The surface covered by this nanobody was a largely helical face of C.SnaBI, a bacterial control protein, where charged and nonpolar side chains lay close together. All structures and outcomes described here were predicted by a model, and none was measured in an experiment.

Target sequence: MNSLSTAIAQALVKYRHLSHLSQEELADAAGIHRTYVSQIERGLKMPTVAILFKISKALNIRASDLIGEIEGQYAELQD

Starting nanobody: EVQLVESGGGLVQPGGSLRLSCAASGFTFSKKFMYWVRQAPGKGLEWVATIADSGSLKYYVDSVKGRFTISRDNAKKSLYLQMNSLRAEDTAVYYCAREVIIPLGDGDHIIEFPYRGQGTLVTVSS

Folding the sequences together gives this model.
């Protein structure tokens, strides 16, 4: 699991919990498979930008908010 | 080491206001989401509010929406909670906290708050 996949995983877990969604609920709202959500959160899959937009919409945040958190997590892992 | 020191608690009448503060040290404050959590007498820990590292996103438990405002000053490494229109049910020890994401064995995660200070007591009573 590389630093970027870890940053994506951590950002997704955080925003999903703040939105009070299970992995299954997020997957349903984003129109993706629940195992894909689990794989992203375990750092096993890197979502496309298109998937990040779907996820952000399901989380009721802007895609820039999600990417900003990913960027912040990524910068922290490089330190 | 991570240190969080809460202050600003006290005794207030219903409808009153208090402003809680938290001084942080031992970590890069500006890169962390910060949390207020509270523990009422005889109850478990309840999440109250969250603020993103930049301060741009704020989240609140439903029971405090419109009454509480979380804020931060990254230059001062400080977290705040402005509490207005206080009610008896807001009586609790309030903690400034950081999250830890704990992976479960099934591919899901939970969030816990192991990094928190000693707390500051807020009592809302007539």
């Amino acid at each position: 699991m590389n630093s970027l996949s870890t940053a994506i995983a951590q950002a997704l877990v955080k925003y999903r919990h703040l939105s009070h969604l299970s992995q299954e609920e997020l997957a349903d709202a984003a129109g993706i498979h629940r195992t894909y959500v689990s794989q992203i959160e375990r750092g096993l899959k890197m979502p496309t930008v298109a998937i990040l937009f779907k996820i952000s919409k399901a989380l009721n945040i802007r895609a820039s908010d999600l990417i900003g958190e990913i960027e912040g997590q990524y910068a922290e892992l490089q330190d | 080491e991570v240190q969080l020191v809460e202050s600003g608690g006290g005794l207030v009448q219903p409808g009153g206001s208090l402003r809680l503060s938290c001084a942080a040290s031992g970590f890069t404050f500006s890169k962390k989401f910060m949390y207020w959590v509270r523990q009422a007498p005889g109850k478990g820990l309840e999440w109250v509010a969250t603020i993103a590292d930049s301060g741009s996103l704020k989240y609140y438990v439903d029971s405090v929406k419109g009454r509480f405002t979380i804020s931060r000053d990254n230059a001062k490494k400080s977290l705040y909670l402005q509490m207005n229109s206080l009610r008896a049910e807001d009586t609790a020890v309030y903690y400034c906290a950081r999250e830890v994401i704990i992976p479960l064995g099934d591919g899901d995660h939970i969030i816990e708050f192991p990094y928190r200070g000693q707390g500051t007591l807020v009592t809302v009573s007539s």

Residues were numbered sequentially along each chain, without an antibody numbering scheme. Each candidate was compared with the parent sequence, the best design up to that point, and every substitution was in the binder.

The first candidate carried Ser56Arg in CDR2. The starting nanobody could not be placed reliably, so the serine's contacts were unknown. Predicted binding was improved, and the candidate became the parent sequence. Arg56 formed a salt bridge with target Asp65 and lay against target Arg62, suggesting that the bridge outweighed the repulsion between the arginines.

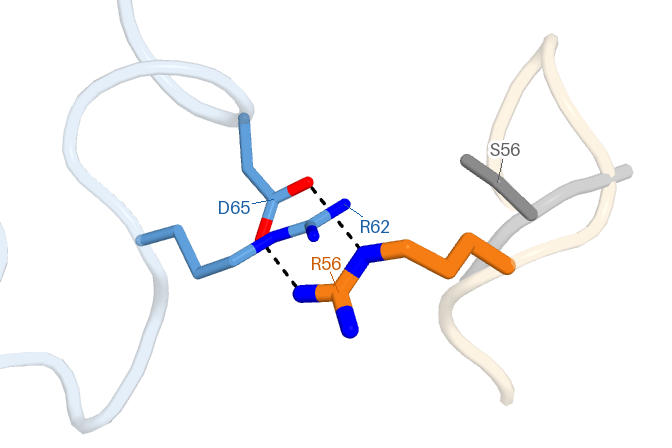
Ser56Arg is shown with the old side chain gray, the new one orange, and target Arg62 and Asp65 blue. Throughout, dashed lines are the polar contacts of just the one model drawn; the text goes by what most predictions agree on, which may be fewer bonds.

Ile101His replaced a CDR3 residue that rested on target Gln10 and Val13. The result was a large predicted loss. No dependable pose remained, perhaps because a polar ring suited this patch less well than a branched hydrocarbon.

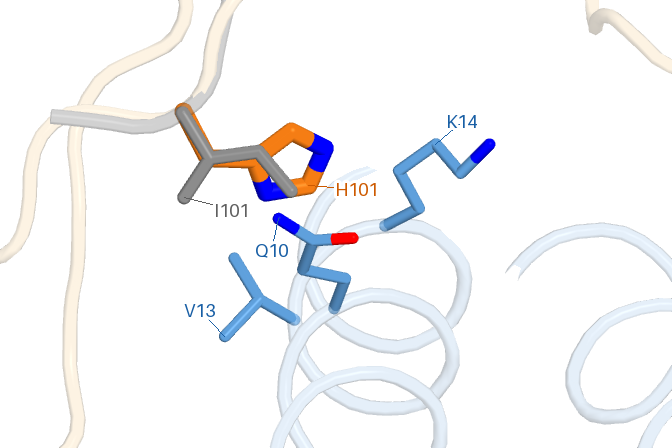
Ile101His is overlaid on the parent's pose beside target Gln10, Val13 and Lys14.

Asp108Gln and Ile111Asp came together in CDR3. Asp108 had formed a salt bridge with target Arg16, touched Gln23 and sat near the like-charged Glu41, while Ile111 had leaned on target His17. The pair was predicted to weaken binding. The binder shifted, leaving Gln108 without a steady partner and Asp111 grazing His17. Binder Leu104 and Ile110 gained contacts, but Glu99 and Ile101 lost packing. Either substitution could have been responsible.

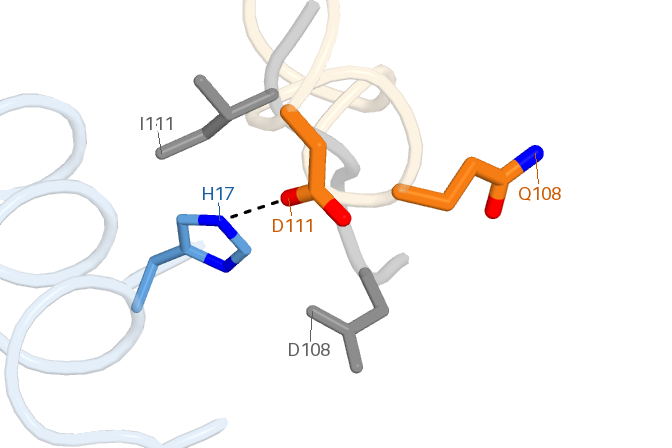
Asp108Gln and Ile111Asp appear with target His17, the parent overlaid on the new pose.

Also in CDR3, Glu99Gly was combined with Gly107Asp. Glu99 had packed and formed a salt bridge with target Lys14, and the Gly107 backbone had hydrogen-bonded to target Gln23. By the model, this candidate was far less likely to bind. Its placement was uncertain, and both the missing charge pair and the stiffer backbone at 107 were plausible causes.

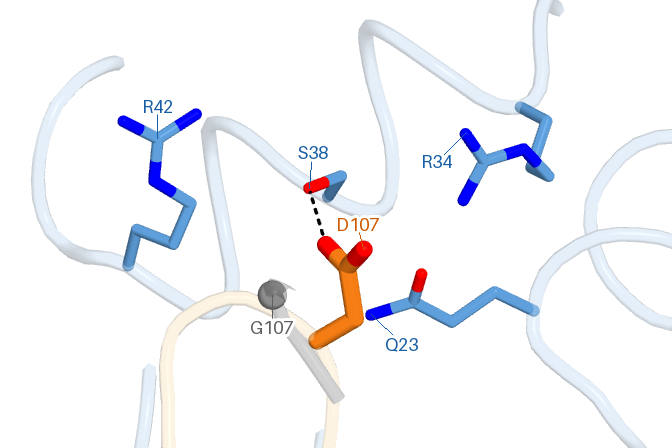
Gly107Asp is shown with target Gln23, Arg34, Ser38 and Arg42.

Tyr59Met altered a CDR2 residue lying against target Leu18. It was predicted to be severely damaging. The model found no convincing pose, possibly because a flexible chain could not replace the broad, rigid face that the ring offered to leucine.

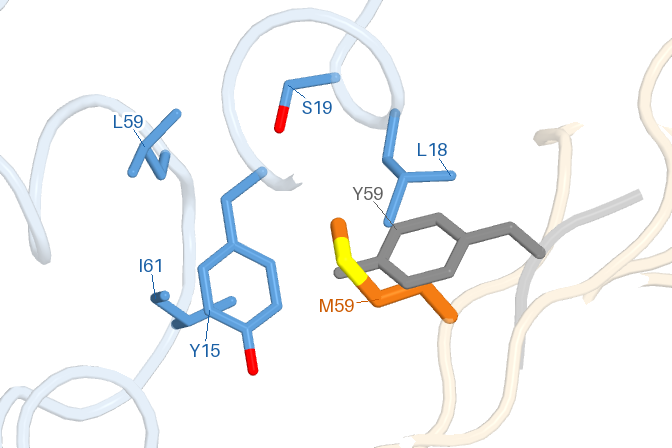
Tyr59Met is drawn near target Tyr15, Leu18 and Ile61.

Lys32His in CDR1 was paired with Ile101Asn. Lys32 had made a salt bridge with target Glu76, and Ile101 had covered target Gln10 and Val13. Predicted binding was sharply reduced. New contacts could not be assigned, and the cost may have come from the lost charge, from an amide facing valine, or both.

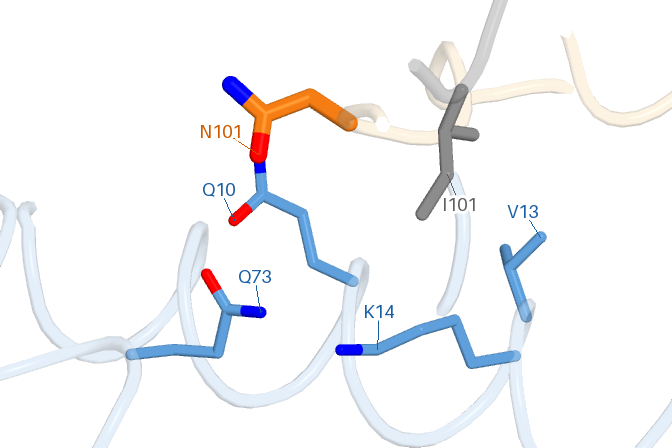
Ile101Asn is overlaid on the parent's pose with target Gln10, Val13, Lys14 and Gln73.

Ile101Val shortened the side chain on target Gln10 and Val13 by one carbon. A predicted loss followed, smaller than with histidine. The pose was again unreliable, but the comparison suggested that nonpolar character and the full reach of isoleucine both mattered.

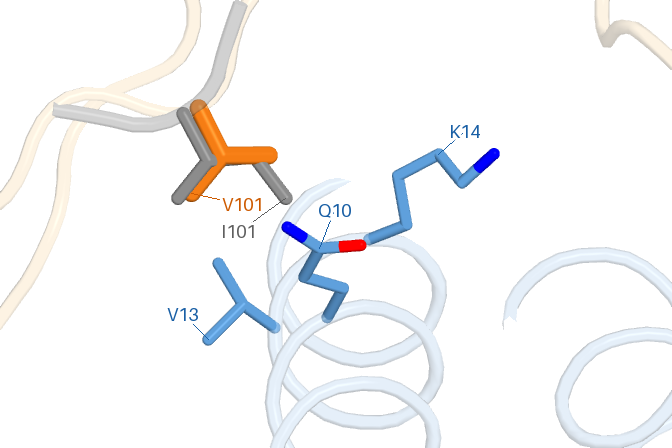
Ile101Val appears beside target Gln10, Val13 and Lys14.

Lys31Asn and Phe33Met were made together in CDR1. Lys31 had only brushed target Ala75, whereas Phe33 had pressed against target Lys14, Tyr15, Leu18 and Glu69. The predicted gain was large, and both substitutions entered the parent sequence. Asn31 settled on target Gly72, and Met33 retained the contacts with Lys14, Tyr15 and Leu18. Binder Trp47 reached Leu18, and binder Lys32 hydrogen-bonded to target Gln73, although it also approached the like-charged Lys14. A shorter residue at 31 and a more pliable one at 33 may have seated the loop better, but their effects could not be separated.

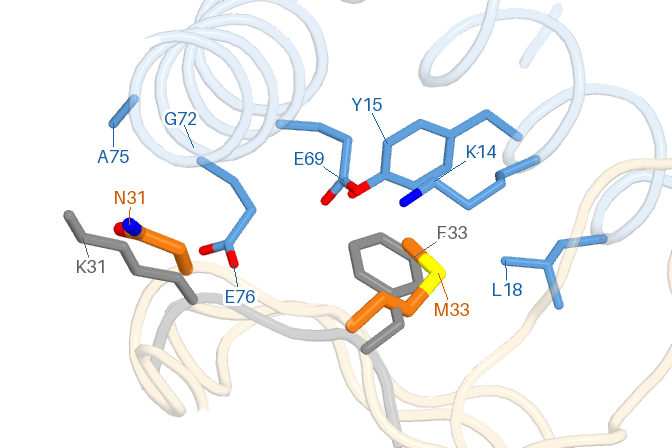
Lys31Asn and Phe33Met are shown with target Lys14, Tyr15, Leu18, Glu69, Gly72 and Ala75.

Lys32Gln came with Asp108Leu, changing the residues that bonded to target Gln73 and Arg16, respectively. Together they were predicted to weaken binding greatly. Gln32 scarcely reached target Gln73 and Glu76, Leu108 held no lasting contact, and binder Gly107 lost its hydrogen bond. The removal of polar links from two loops probably contributed.

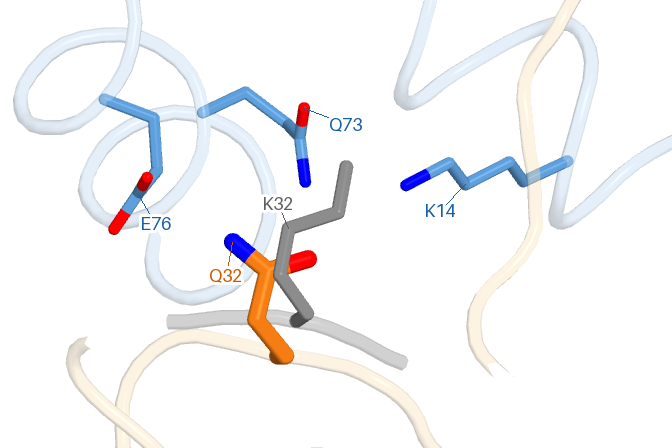
Lys32Gln is drawn with target Lys14, Gln73 and Glu76.

Asn31Gln lengthened the CDR1 amide resting on target Gly72. Predicted binding was essentially unchanged, and the parent sequence kept asparagine. Gln31 skimmed target Gly72 and Ala75, while binder Glu99 gained a hydrogen bond to target Gln73 and binder Met33 drew away from target Lys14. Such small exchanges may have cancelled out.

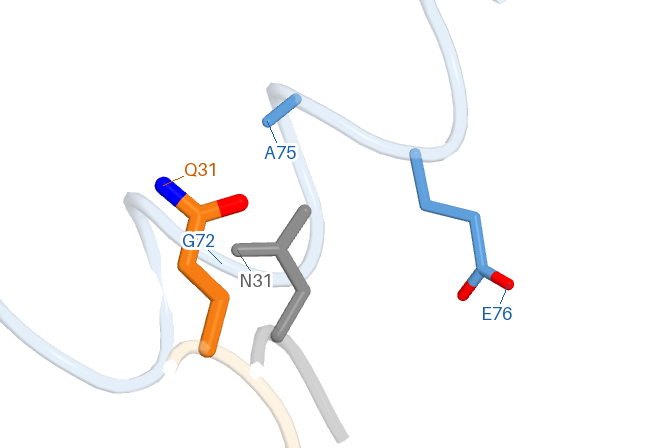
Asn31Gln appears beside target Gly72, Ala75 and Glu76.

Ala52Leu enlarged a CDR2 residue in faint contact with target Tyr15. The model made this candidate much less likely to bind. Leu52 did pack against Tyr15, but binder Asn31, Lys32 and Trp47 lost their contacts with target Gly72, Gln73 and Leu18. The branched hydrocarbon seemed to gain its local fit by displacing other parts of the interface.

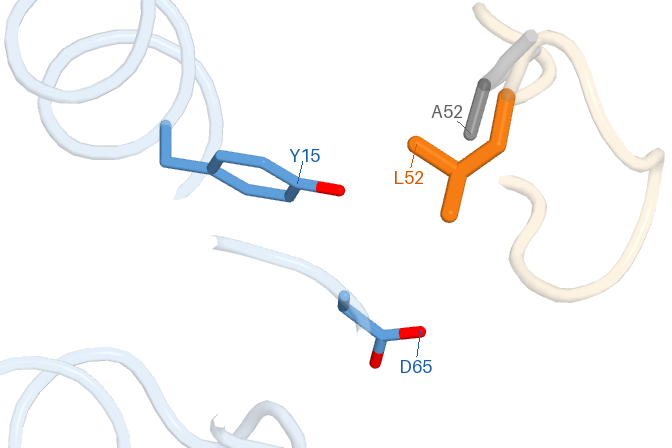
Ala52Leu is shown with target Tyr15 and Asp65.

Glu99Gly and Asp108Tyr replaced the CDR3 acids paired with target Lys14 and Arg16. A heavy predicted loss resulted. No trustworthy pose emerged, consistent with these salt bridges helping to position the loop, though neither was tested alone.

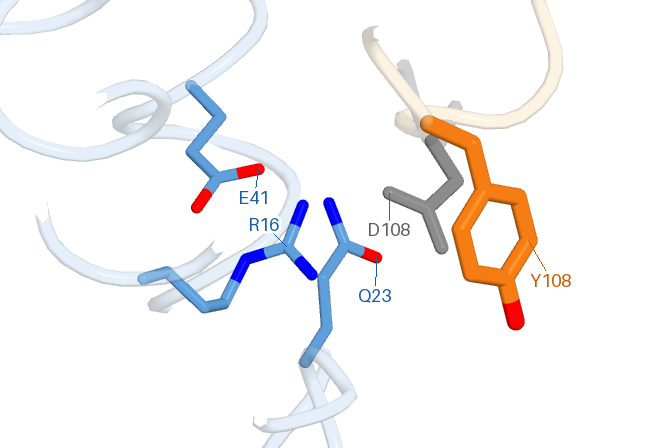
Asp108Tyr is drawn near target Arg16, Gln23 and Glu41.

Asp108Leu was next joined by His109Leu. Beside the bridge from Asp108 to target Arg16, His109 had touched target Val13 and Glu41 and hydrogen-bonded to the Glu41 backbone. The combination was predicted to be highly damaging. In a shifted pose, Leu108 had no stable partner and Leu109 kept only Val13. New hydrogen bonds from binder Glu99 and Asp106 apparently did not make up for the polar interactions that leucine could not supply.

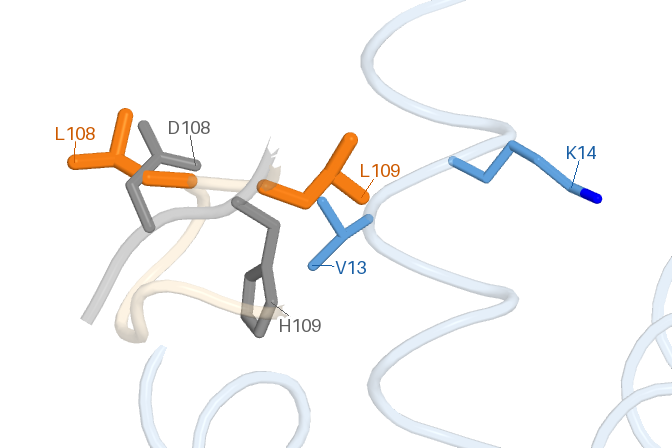
Asp108Leu and His109Leu appear with target Val13 and Lys14, the parent overlaid on the new pose.

Gly107Asp was then made alone, at the residue whose backbone bonded to target Gln23. Predicted binding was greatly reduced. Asp107 formed a salt bridge with target Arg16, but the backbone bond disappeared, as did the packing of binder Asp108 against Gln23. Glycine probably allowed a loop shape worth more than the added charge pair.

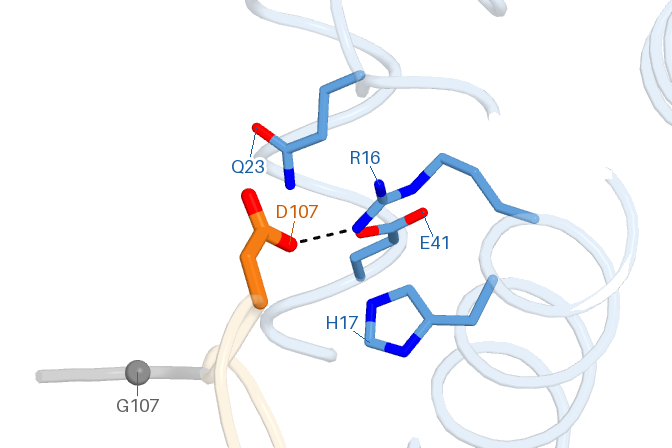
Gly107Asp is shown with target Arg16, His17, Gln23 and Glu41, the parent overlaid on the new pose.

Ala52Asn put an amide in place of the CDR2 methyl group that grazed target Tyr15. It was predicted to be advantageous and joined the parent sequence. Asn52 hydrogen-bonded to Tyr15. Since leucine, of roughly similar size, had fared badly here, the benefit likely came from polar pairing more than from filling space.

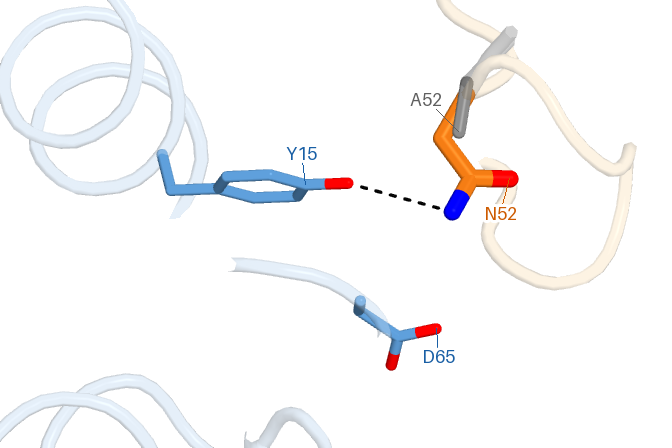
Ala52Asn appears beside target Tyr15 and Asp65.

Leu57Gly in CDR2 was combined with Arg98Glu in CDR3. Leu57 had nestled among target Tyr15, Ile61 and Asp65, and Arg98 had formed a salt bridge with target Glu76. The predicted loss was large. The binder could no longer be placed with confidence, which might have reflected the missing nonpolar side chain, an acid facing an acid, or both.

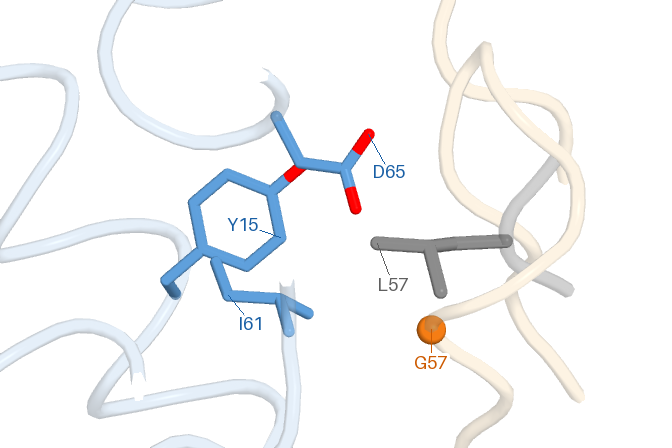
Leu57Gly is drawn with target Tyr15, Ile61 and Asp65.

The best design overall carried Lys31Asn, Phe33Met, Ala52Asn and Ser56Arg. It showed a large predicted gain over the start, and its interface was modelled with confidence.

Final nanobody: EVQLVESGGGLVQPGGSLRLSCAASGFTFSNKMMYWVRQAPGKGLEWVATINDSGRLKYYVDSVKGRFTISRDNAKKSLYLQMNSLRAEDTAVYYCAREVIIPLGDGDHIIEFPYRGQGTLVTVSS

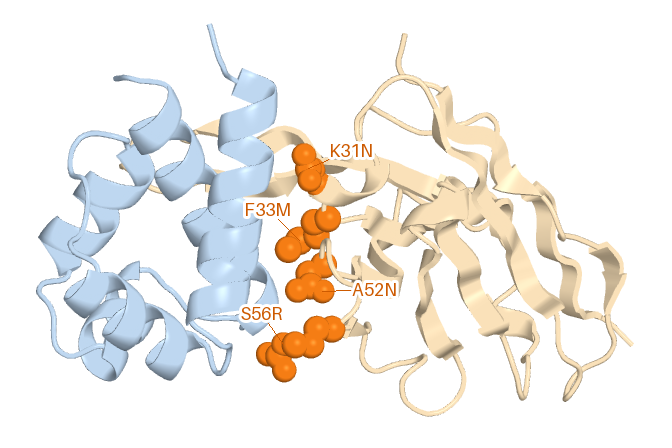
The whole complex is shown with the target pale blue, the binder pale orange, and side chains that differ from the start as orange spheres.

Against this target, the predictions favored a nonpolar centre, with binder Met33, Leu57 and Tyr59 around target Tyr15 and Leu18, and a full-length isoleucine at 101 on target Val13. Around it they favored complementary charges: binder Arg56 facing target Asp65, binder Lys32 and Arg98 facing Glu76, and binder Glu99 and Asp108 facing Lys14 and Arg16. They also favored an amide at 31, asparagine at 52, glycine at 107, histidine at 109 and isoleucine at 111. The evidence was clearest at 52, 56, 59, 101 and 107, where single substitutions changed the outcome. The changes to avoid, by the model, were shortening Ile101 or making it polar, removing the Tyr59 ring, placing leucine at 52 or aspartate at 107, and combinations that stripped CDR3 of its salt bridges.